# A nanobody against archaeal translation initiation factor 1A

The starting design is a 123-residue nanobody (VHH) that rests its CDR2 and CDR3 loops against strands and loops of archaeal translation initiation factor 1A.

Target sequence: MGKRQIKNESALKKIKLPETQEEMFGRVIKMMGGENVMVKCSDNIARRGRIRGKLKRRVWIRDNDVVIIAPWEFGKEQRGDILWRYTLPQVDWLKQNKYIPLDF

Starting design: QVQLVESGGGLVQAGGSLRLSCAASGATFSTLAMTWFRQAPGKEREFVAAVRSSGRTTTYLPSVKGRFTISRDNAKNTVYLQMSSLKPEDTAVYYCGGVRPGAFFTPAFIDYWGQGTQVTVSS

Predicted structure:
């Protein structure tokens, strides 16, 4: 499980999940400009998330989006990289399958 | 697959300190985030603190931040809760919990629970 790069054509069977302990779910609470967002993470810490690379070209990230964020290295953990953005059907799936709280 | 056993609870006067330990058995301790929850009589289980597998990232209940410190020793498969400046309101059964990557620190998402250790803080 936790298969990040599977080529299975079923979107629901390919939903990305955090793969390491440092990766976590978060909700975008503020757009910060300059390809940065403020994210309230599953550990209740707000972090500045950077949108980089191919993700930036594939999706628009907006307020209230649910994302995967990976905090930066030791000493910089209040910042992180945005690894994925979920669509609304994917968020519903995550809730129904108990990966995130129903009231998230 | 993982068993958790808490120890170090007891009776202490307000303003005092205690250190709780949670010993884990099983092969996957180093991949888990470790948590402490507490439950006072007649109340629901409440999140207290968590430390992720690397030991670098910690989260605390606001009312204990600055007074409690969570840490882990992956070589000993043990997580600790150092409690200081204890108050009568901290009286509860303290539970150790383990959780897999990405999960939220709420009771429904905890994969493994210990049996708990009683902490009583007298005024």
């Amino acid at each position: 499980m936790g298969k990040r790069q599977i080529k299975n054509e079923s979107a629901l069977k390919k939903i990305k999940l955090p793969e390491t302990q440092e990766e976590m779910f978060g909700r975008v609470i503020k757009m910060m400009g300059g390809e940065n967002v403020m994210v309230k993470c599953s550990d209740n810490i707000a972090r500045r998330g950077r949108i980089r690379g191919k993700l930036k070209r594939r999706v628009w990230i907006r307020d209230n989006d649910v994302v995967i964020i990976a905090p930066w290295e030791f000493g910089k953990e209040q910042r992180g990289d945005i690894l994925w953005r979920y669509t609304l059907p994917q968020v519903d799936w995550l809730k129904q399958n108990k990966y995130i709280p129903l009231d998230f | 697959q993982v068993q958790l056993v808490e120890s170090g609870g007891g009776l202490v006067q307000a303003g005092g300190s205690l250190r709780l330990s949670c010993a884990a058995s099983g092969a996957t301790f180093s991949t888990l985030a470790m948590t402490w929850f507490r439950q006072a009589p007649g109340k629901e289980r409440e999140f207290v603190a968590a430390v992720r597998s690397s030991g670098r990232t910690t989260t605390y209940l606001p009312s204990v931040k600055g007074r409690f410190t969570i840490s882990r020793d992956n070589a000993k498969n043990t997580v600790y809760l150092q409690m200081s400046s204890l108050k009568p309101e901290d009286t509860a059964v303290y539970y150790c919990g383990g959780v897999r990557p990405g999960a939220f620190f709420t009771p429904a998402f905890i994969d493994y629970w210990g049996q708990g250790t009683q902490v009583t803080v007298s005024s």

All structures and outcomes here are computed rather than measured, with binding changes reflecting how a structure prediction model rates each interface. Numbering is sequential along each chain, not an antibody scheme.

In CDR2, Arg52 forms a salt bridge with target Asp43, hydrogen-bonds to the Gln21 backbone and lies against Met24. Binder Ser53 and Arg56 touch target Gln21 and Phe74, respectively. In CDR3, Pro101 meets target Thr20 and Gln21, Phe105 covers target Asp43, and Phe109 lies along target Lys98 to Pro101. Binder Phe104 sits in a mostly hydrophobic patch made by the target's Phe25, Ser42, Ile100, Pro101 and Phe104.

## CDR3 around target Ser42 and Ile100

With G102F+F104W, predicted affinity decreases. Binder Gly102 only grazes target Pro18, Glu23 to Phe25 and Ser42, while binder Phe104 already occupies the hydrophobic patch. The variant cannot be placed reliably. Crowding is a plausible cause, but either substitution could be responsible.

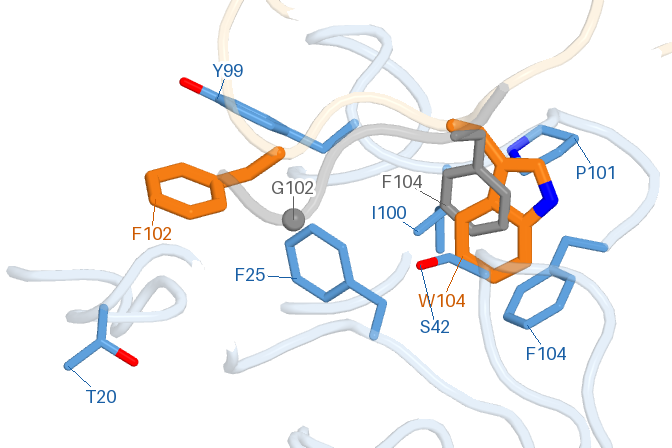
G102F+F104W, with old side chains gray, new ones orange and target residues blue, including Phe25, Ser42 and Ile100. In every panel, a dashed line is a polar contact in that particular model; only those that persist from model to model count as bonds in the text.

A103S is predicted to bind more tightly and becomes the running best. Alanine makes only marginal contact with target Ser42, whereas serine forms a backbone hydrogen bond to it. Since the bond involves the main chain, the small polar side chain may help indirectly by settling the loop.

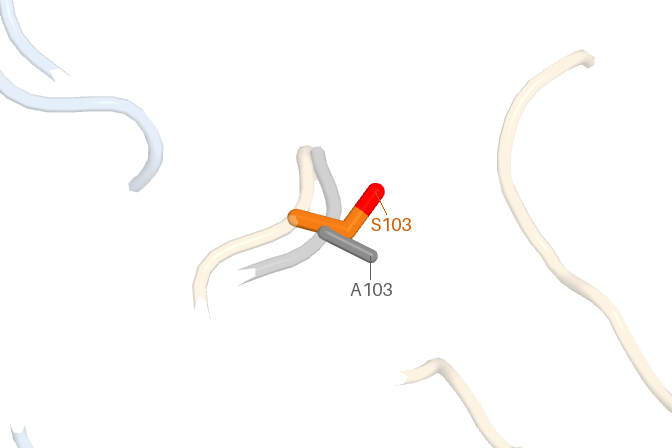
A103S, with no target residue close enough to be drawn.

F109Y is inferior by the score, so Phe109 stays. In the running best, this ring rests on target Ile100 and Pro101. Tyrosine keeps those contacts, reaches Lys98 and Tyr99, and hydrogen-bonds to the backbones of Lys98 and Ile100. Binder Arg52 and Arg100 also gain contacts with target Gln21. These gains do not explain the result.

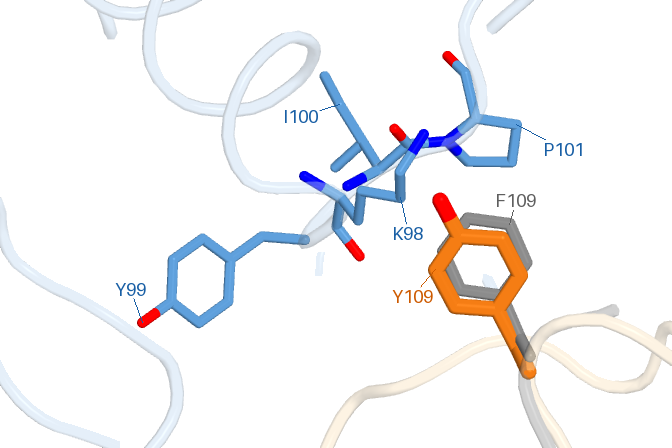
F109Y beside target Lys98, Tyr99, Ile100 and Pro101.

## Near target Gln21

S30E leaves predicted affinity about the same and is not kept. Ser30 in CDR1 has no consistent target contact, and glutamate only brushes target Gln21, probably too lightly to matter.

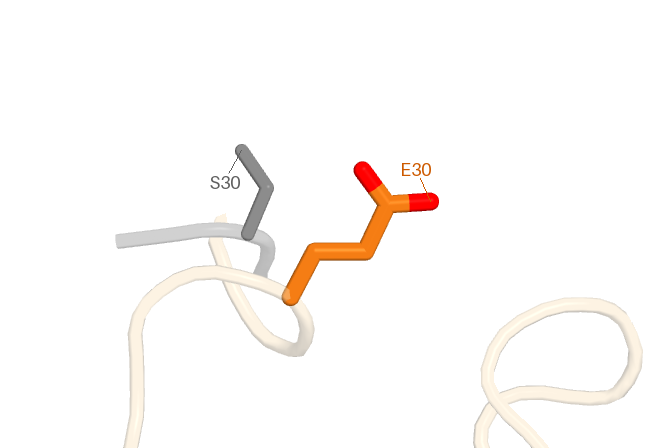
S30E, with no target residue near enough to show.

P101D is predicted to weaken binding greatly. Binder Pro101 lies against target Gln21, and with aspartate the model finds no dependable binding position. Losing the proline ring may loosen CDR3, and a negative charge may be unwelcome near target Glu23.

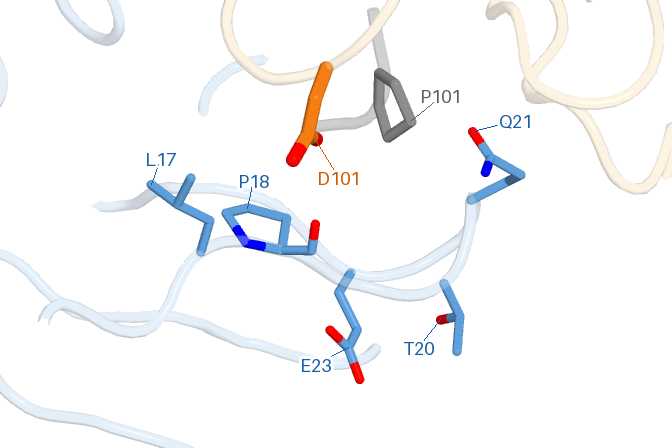
P101D laid onto the earlier design's pose, near target Pro18, Gln21 and Glu23.

Predicted affinity also decreases sharply with P101K+F109G, and the pose is uncertain. The pair removes both the proline against target Gln21 and the ring against target Ile100 and Pro101. Poor results with either charge at binder position 101 fit a need for proline's shape, although F109G confounds this comparison.

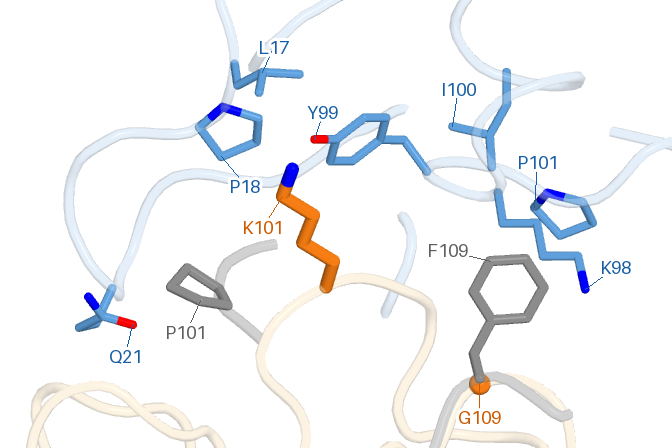
P101K+F109G laid onto the earlier design's pose, with target Gln21 and Lys98 to Pro101.

## CDR2 and CDR3 around target Ser42 and Asp43

T57K+F104R is far inferior by the score and has no reliable pose. Binder Thr57 only skims target Asp43 and Arg47, but binder Phe104 is surrounded by the hydrophobic patch. A charged arginine there is a likely cost, though the lysine's share is unknown.

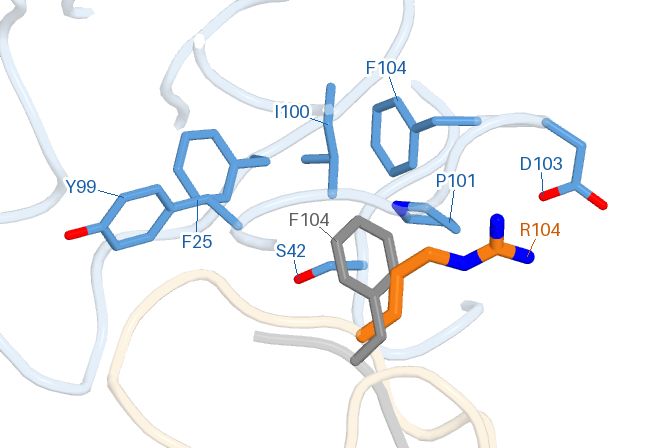
F104R among target Phe25, Ser42, Ile100, Pro101 and Phe104.

R52N makes little difference to predicted binding, and Arg52 is retained. In the running best, the arginine leans on target Glu22 and Met24, while the shorter asparagine holds no lasting contact. That packing appears dispensable in this background.

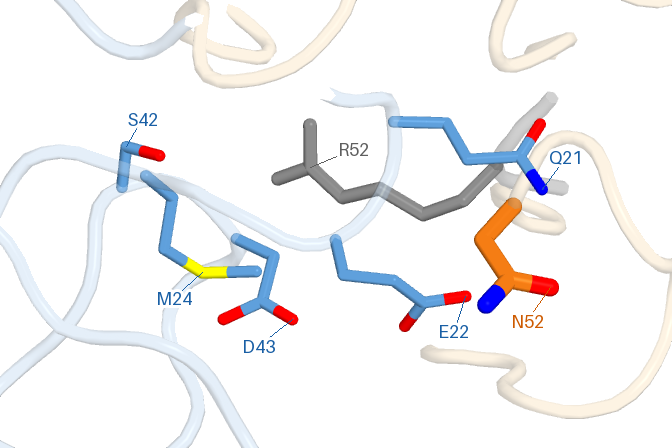
R52N near target Gln21, Glu22, Met24 and Asp43.

The S103E design is predicted to bind much more weakly. Binder Ser103 has its backbone bond to target Ser42, but the glutamate variant cannot be positioned with confidence. A longer, charged side chain may disturb a turn that accommodates alanine or serine.

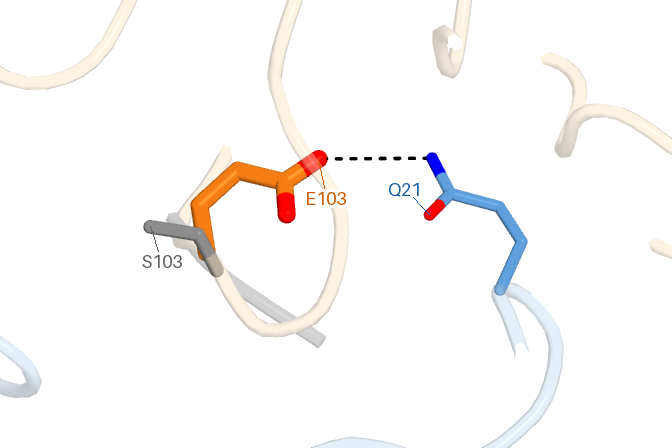
S103E with target Gln21.

S53W+T57A decreases predicted affinity and leaves the placement unresolved. Binder Ser53 sits against target Gln21, where tryptophan may be too bulky. Alanine also removes the threonine hydroxyl near target Asp43 and Arg47, and the two effects cannot be separated.

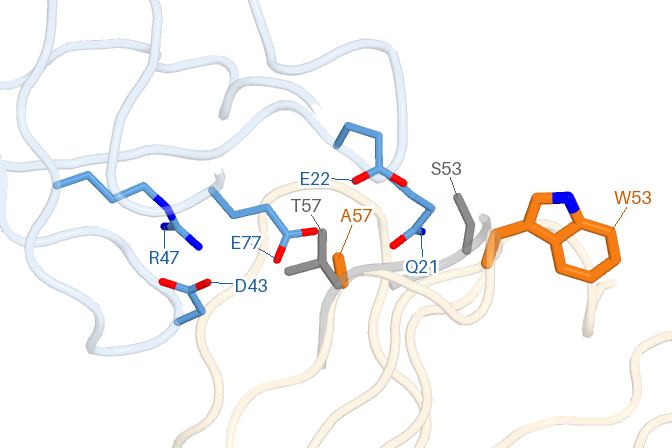
S53W+T57A with target Gln21, Glu22, Asp43, Arg47 and Glu77.

## CDR3 and the target's Lys98 to Pro101 loop

S103A+F109V is predicted to weaken binding. It reverses the substitution that brought the backbone bond to target Ser42 and shrinks the side chain on target Ile100 and Pro101. No dependable pose emerges. The starting design has one with Ala103, which suggests that valine is a poor replacement for the ring.

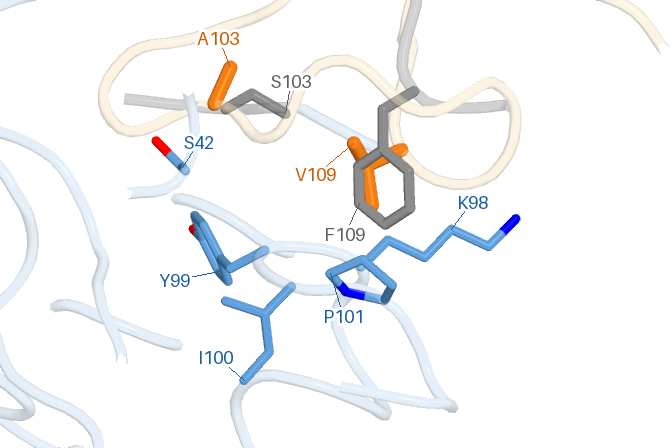
S103A+F109V with target Ser42 and Lys98 to Pro101.

With F109W, predicted affinity decreases steeply. Phenylalanine's packing on target Ile100 and Pro101 gives way to an uncertain pose. Together with F109Y, this suggests that being aromatic is not enough and that the site suits the size and shape of a plain phenyl ring.

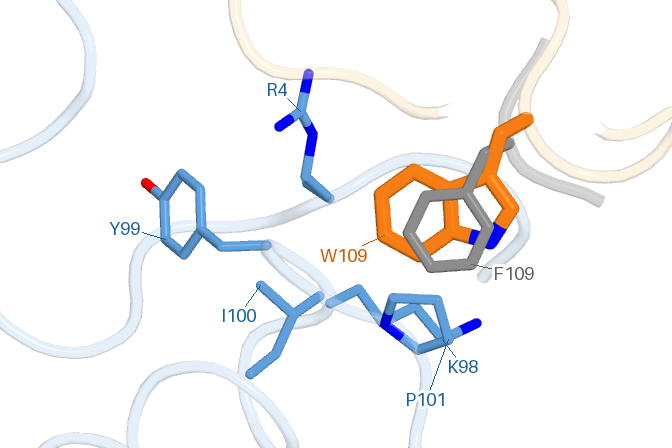
F109W near target Arg4 and Lys98 to Pro101.

R100F+G102R is predicted to bind far more weakly, with no convincing placement. Binder Arg100 makes only glancing contact with target Lys98 and Tyr99, while binder Gly102 now forms a backbone hydrogen bond to target Ser42. That close approach may leave no room for arginine, though R100F could contribute too.

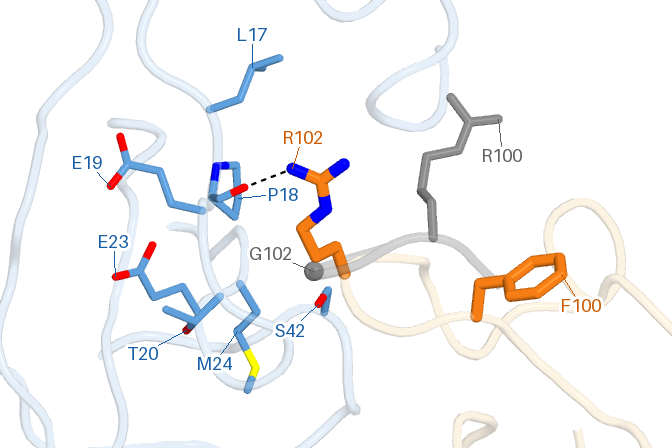
R100F+G102R with target Pro18, Glu23, Met24 and Ser42.

By the score, F104G+F109L is greatly inferior, and the running best still carries only A103S. Glycine vacates the hydrophobic patch around target Phe25, and leucine replaces the flat ring on target Ile100 and Pro101. Lost nonpolar packing is a reasonable explanation, but the pose is too uncertain to show new contacts.

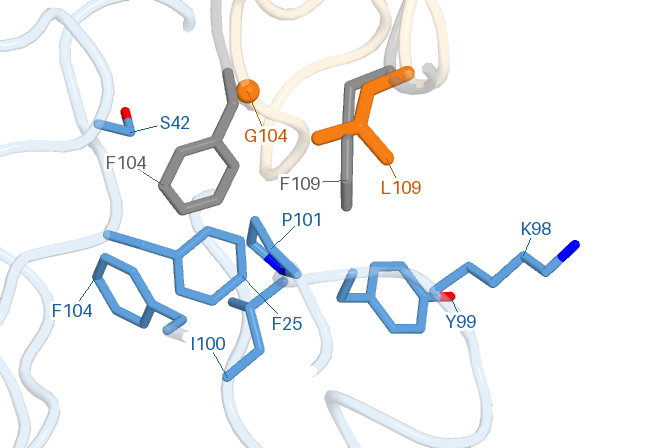
F104G+F109L laid onto the earlier design's pose, with target Phe25, Ile100, Pro101 and Phe104.

## Around target Gln21, Glu22 and Ser42

G55L+F105Y increases predicted affinity by a large margin, and both substitutions are carried forward. Binder Gly55 has no stable contact, whereas leucine rests against target Glu22 and Glu73 and makes a backbone hydrogen bond to Glu22. Binder Ser53 also gains a hydrogen bond to target Gln21, and Tyr105 covers target Asp43 as phenylalanine did. The new contacts suggest a better-seated CDR2, but neither substitution is tested alone.

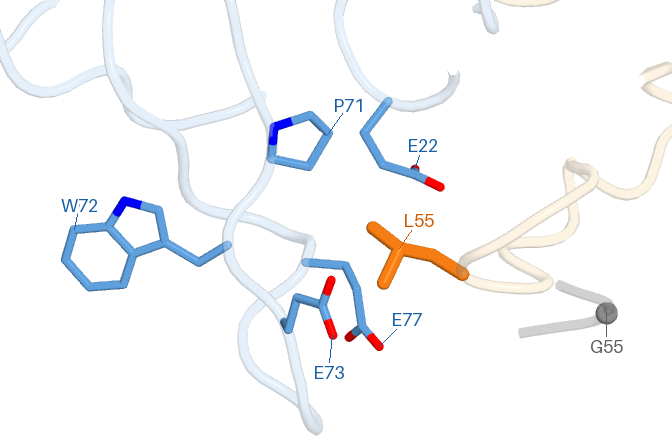
G55L, with the old binder laid onto the new pose, near target Glu22, Trp72 and Glu73.

Adding L32P is predicted to strengthen binding, giving a new running best. Leu32 in CDR1 does not consistently reach the target, but proline lies against target Gln21, and binder Arg100 gains a hydrogen bond to the target's Lys98 backbone. In exchange, binder Arg52 loses its hydrogen bond to the target's Glu22 backbone, and target Gln21 loses its bond to binder Ser53 and its packing with binder Pro101. Proline's rigidity may hold CDR1 in a useful shape.

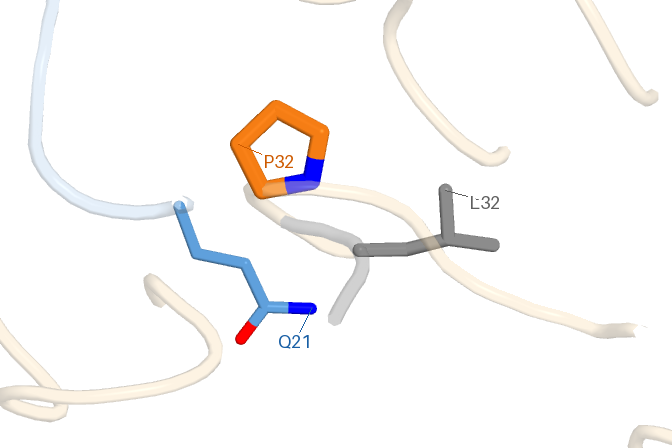
L32P beside target Gln21, with the old binder laid onto the new pose.

For R52A+G102P, predicted affinity decreases greatly and no reliable pose remains. In the running best, binder Arg52 forms a salt bridge with target Glu22, bonds to the Gln21 backbone and touches Met24. Binder Gly102 bonds through its backbone to target Ser42. Proline restricts the backbone and lacks an amide hydrogen, so it may disrupt that link. Arg52 is more engaged than when R52N was tried, so its loss may also matter.

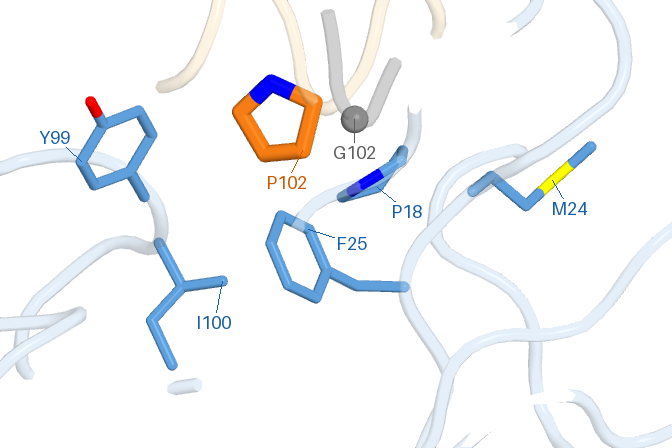
G102P near target Pro18, Met24, Phe25, Tyr99 and Ile100.

S103D is predicted to bind much more weakly and is not kept. Serine's backbone bond to target Ser42 gives way to an unresolved pose. Aspartate is shorter than glutamate yet fares similarly, suggesting that negative charge, and not just length, is the difficulty.

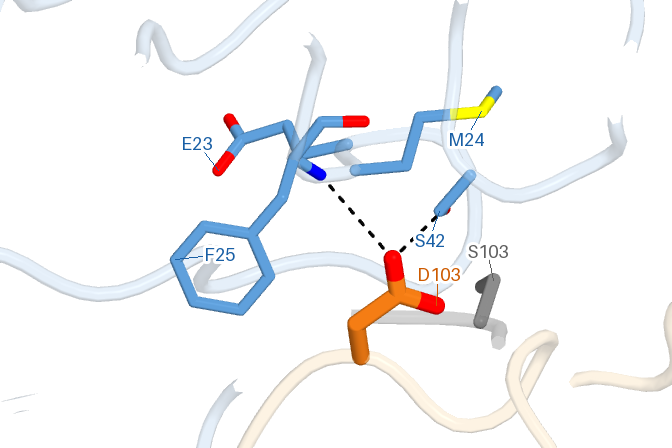
S103D near target Glu23, Met24, Phe25 and Ser42.

## The whole interface

The best design overall is L32P+G55L+A103S+F105Y. It is predicted to bind far more tightly than the start, with a confidently modelled interface.

Final design: QVQLVESGGGLVQAGGSLRLSCAASGATFSTPAMTWFRQAPGKEREFVAAVRSSLRTTTYLPSVKGRFTISRDNAKNTVYLQMSSLKPEDTAVYYCGGVRPGSFYTPAFIDYWGQGTQVTVSS

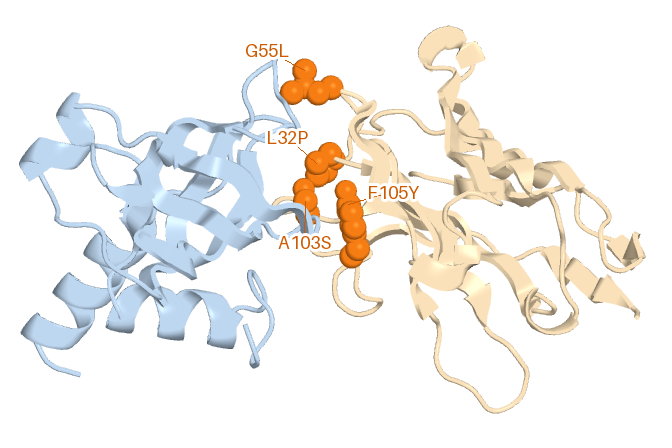
The final complex, with the target pale blue, the binder pale orange and side chains that differ from the start as orange spheres.

The predictions favor a CDR3 with phenylalanine at 104 for the hydrophobic patch around target Phe25, and phenylalanine at 109 along target Lys98 to Pro101. They also favor a compact binder turn of Pro101, Gly102 and Ser103, with the latter two making backbone bonds to target Ser42.

Around target Gln21 and Glu22, they favor binder Pro32 and Leu55, the latter tested only together with Tyr105 on target Asp43. This packing is accompanied by hydrogen bonds from binder Ser30, Thr31, Arg52 and Ser54.

They disfavor acidic residues at binder positions 101 and 103, and tyrosine or tryptophan at 109. Every design replacing binder Gly102 or Phe104 also fares worse, though always with a second substitution, so both are best left in place.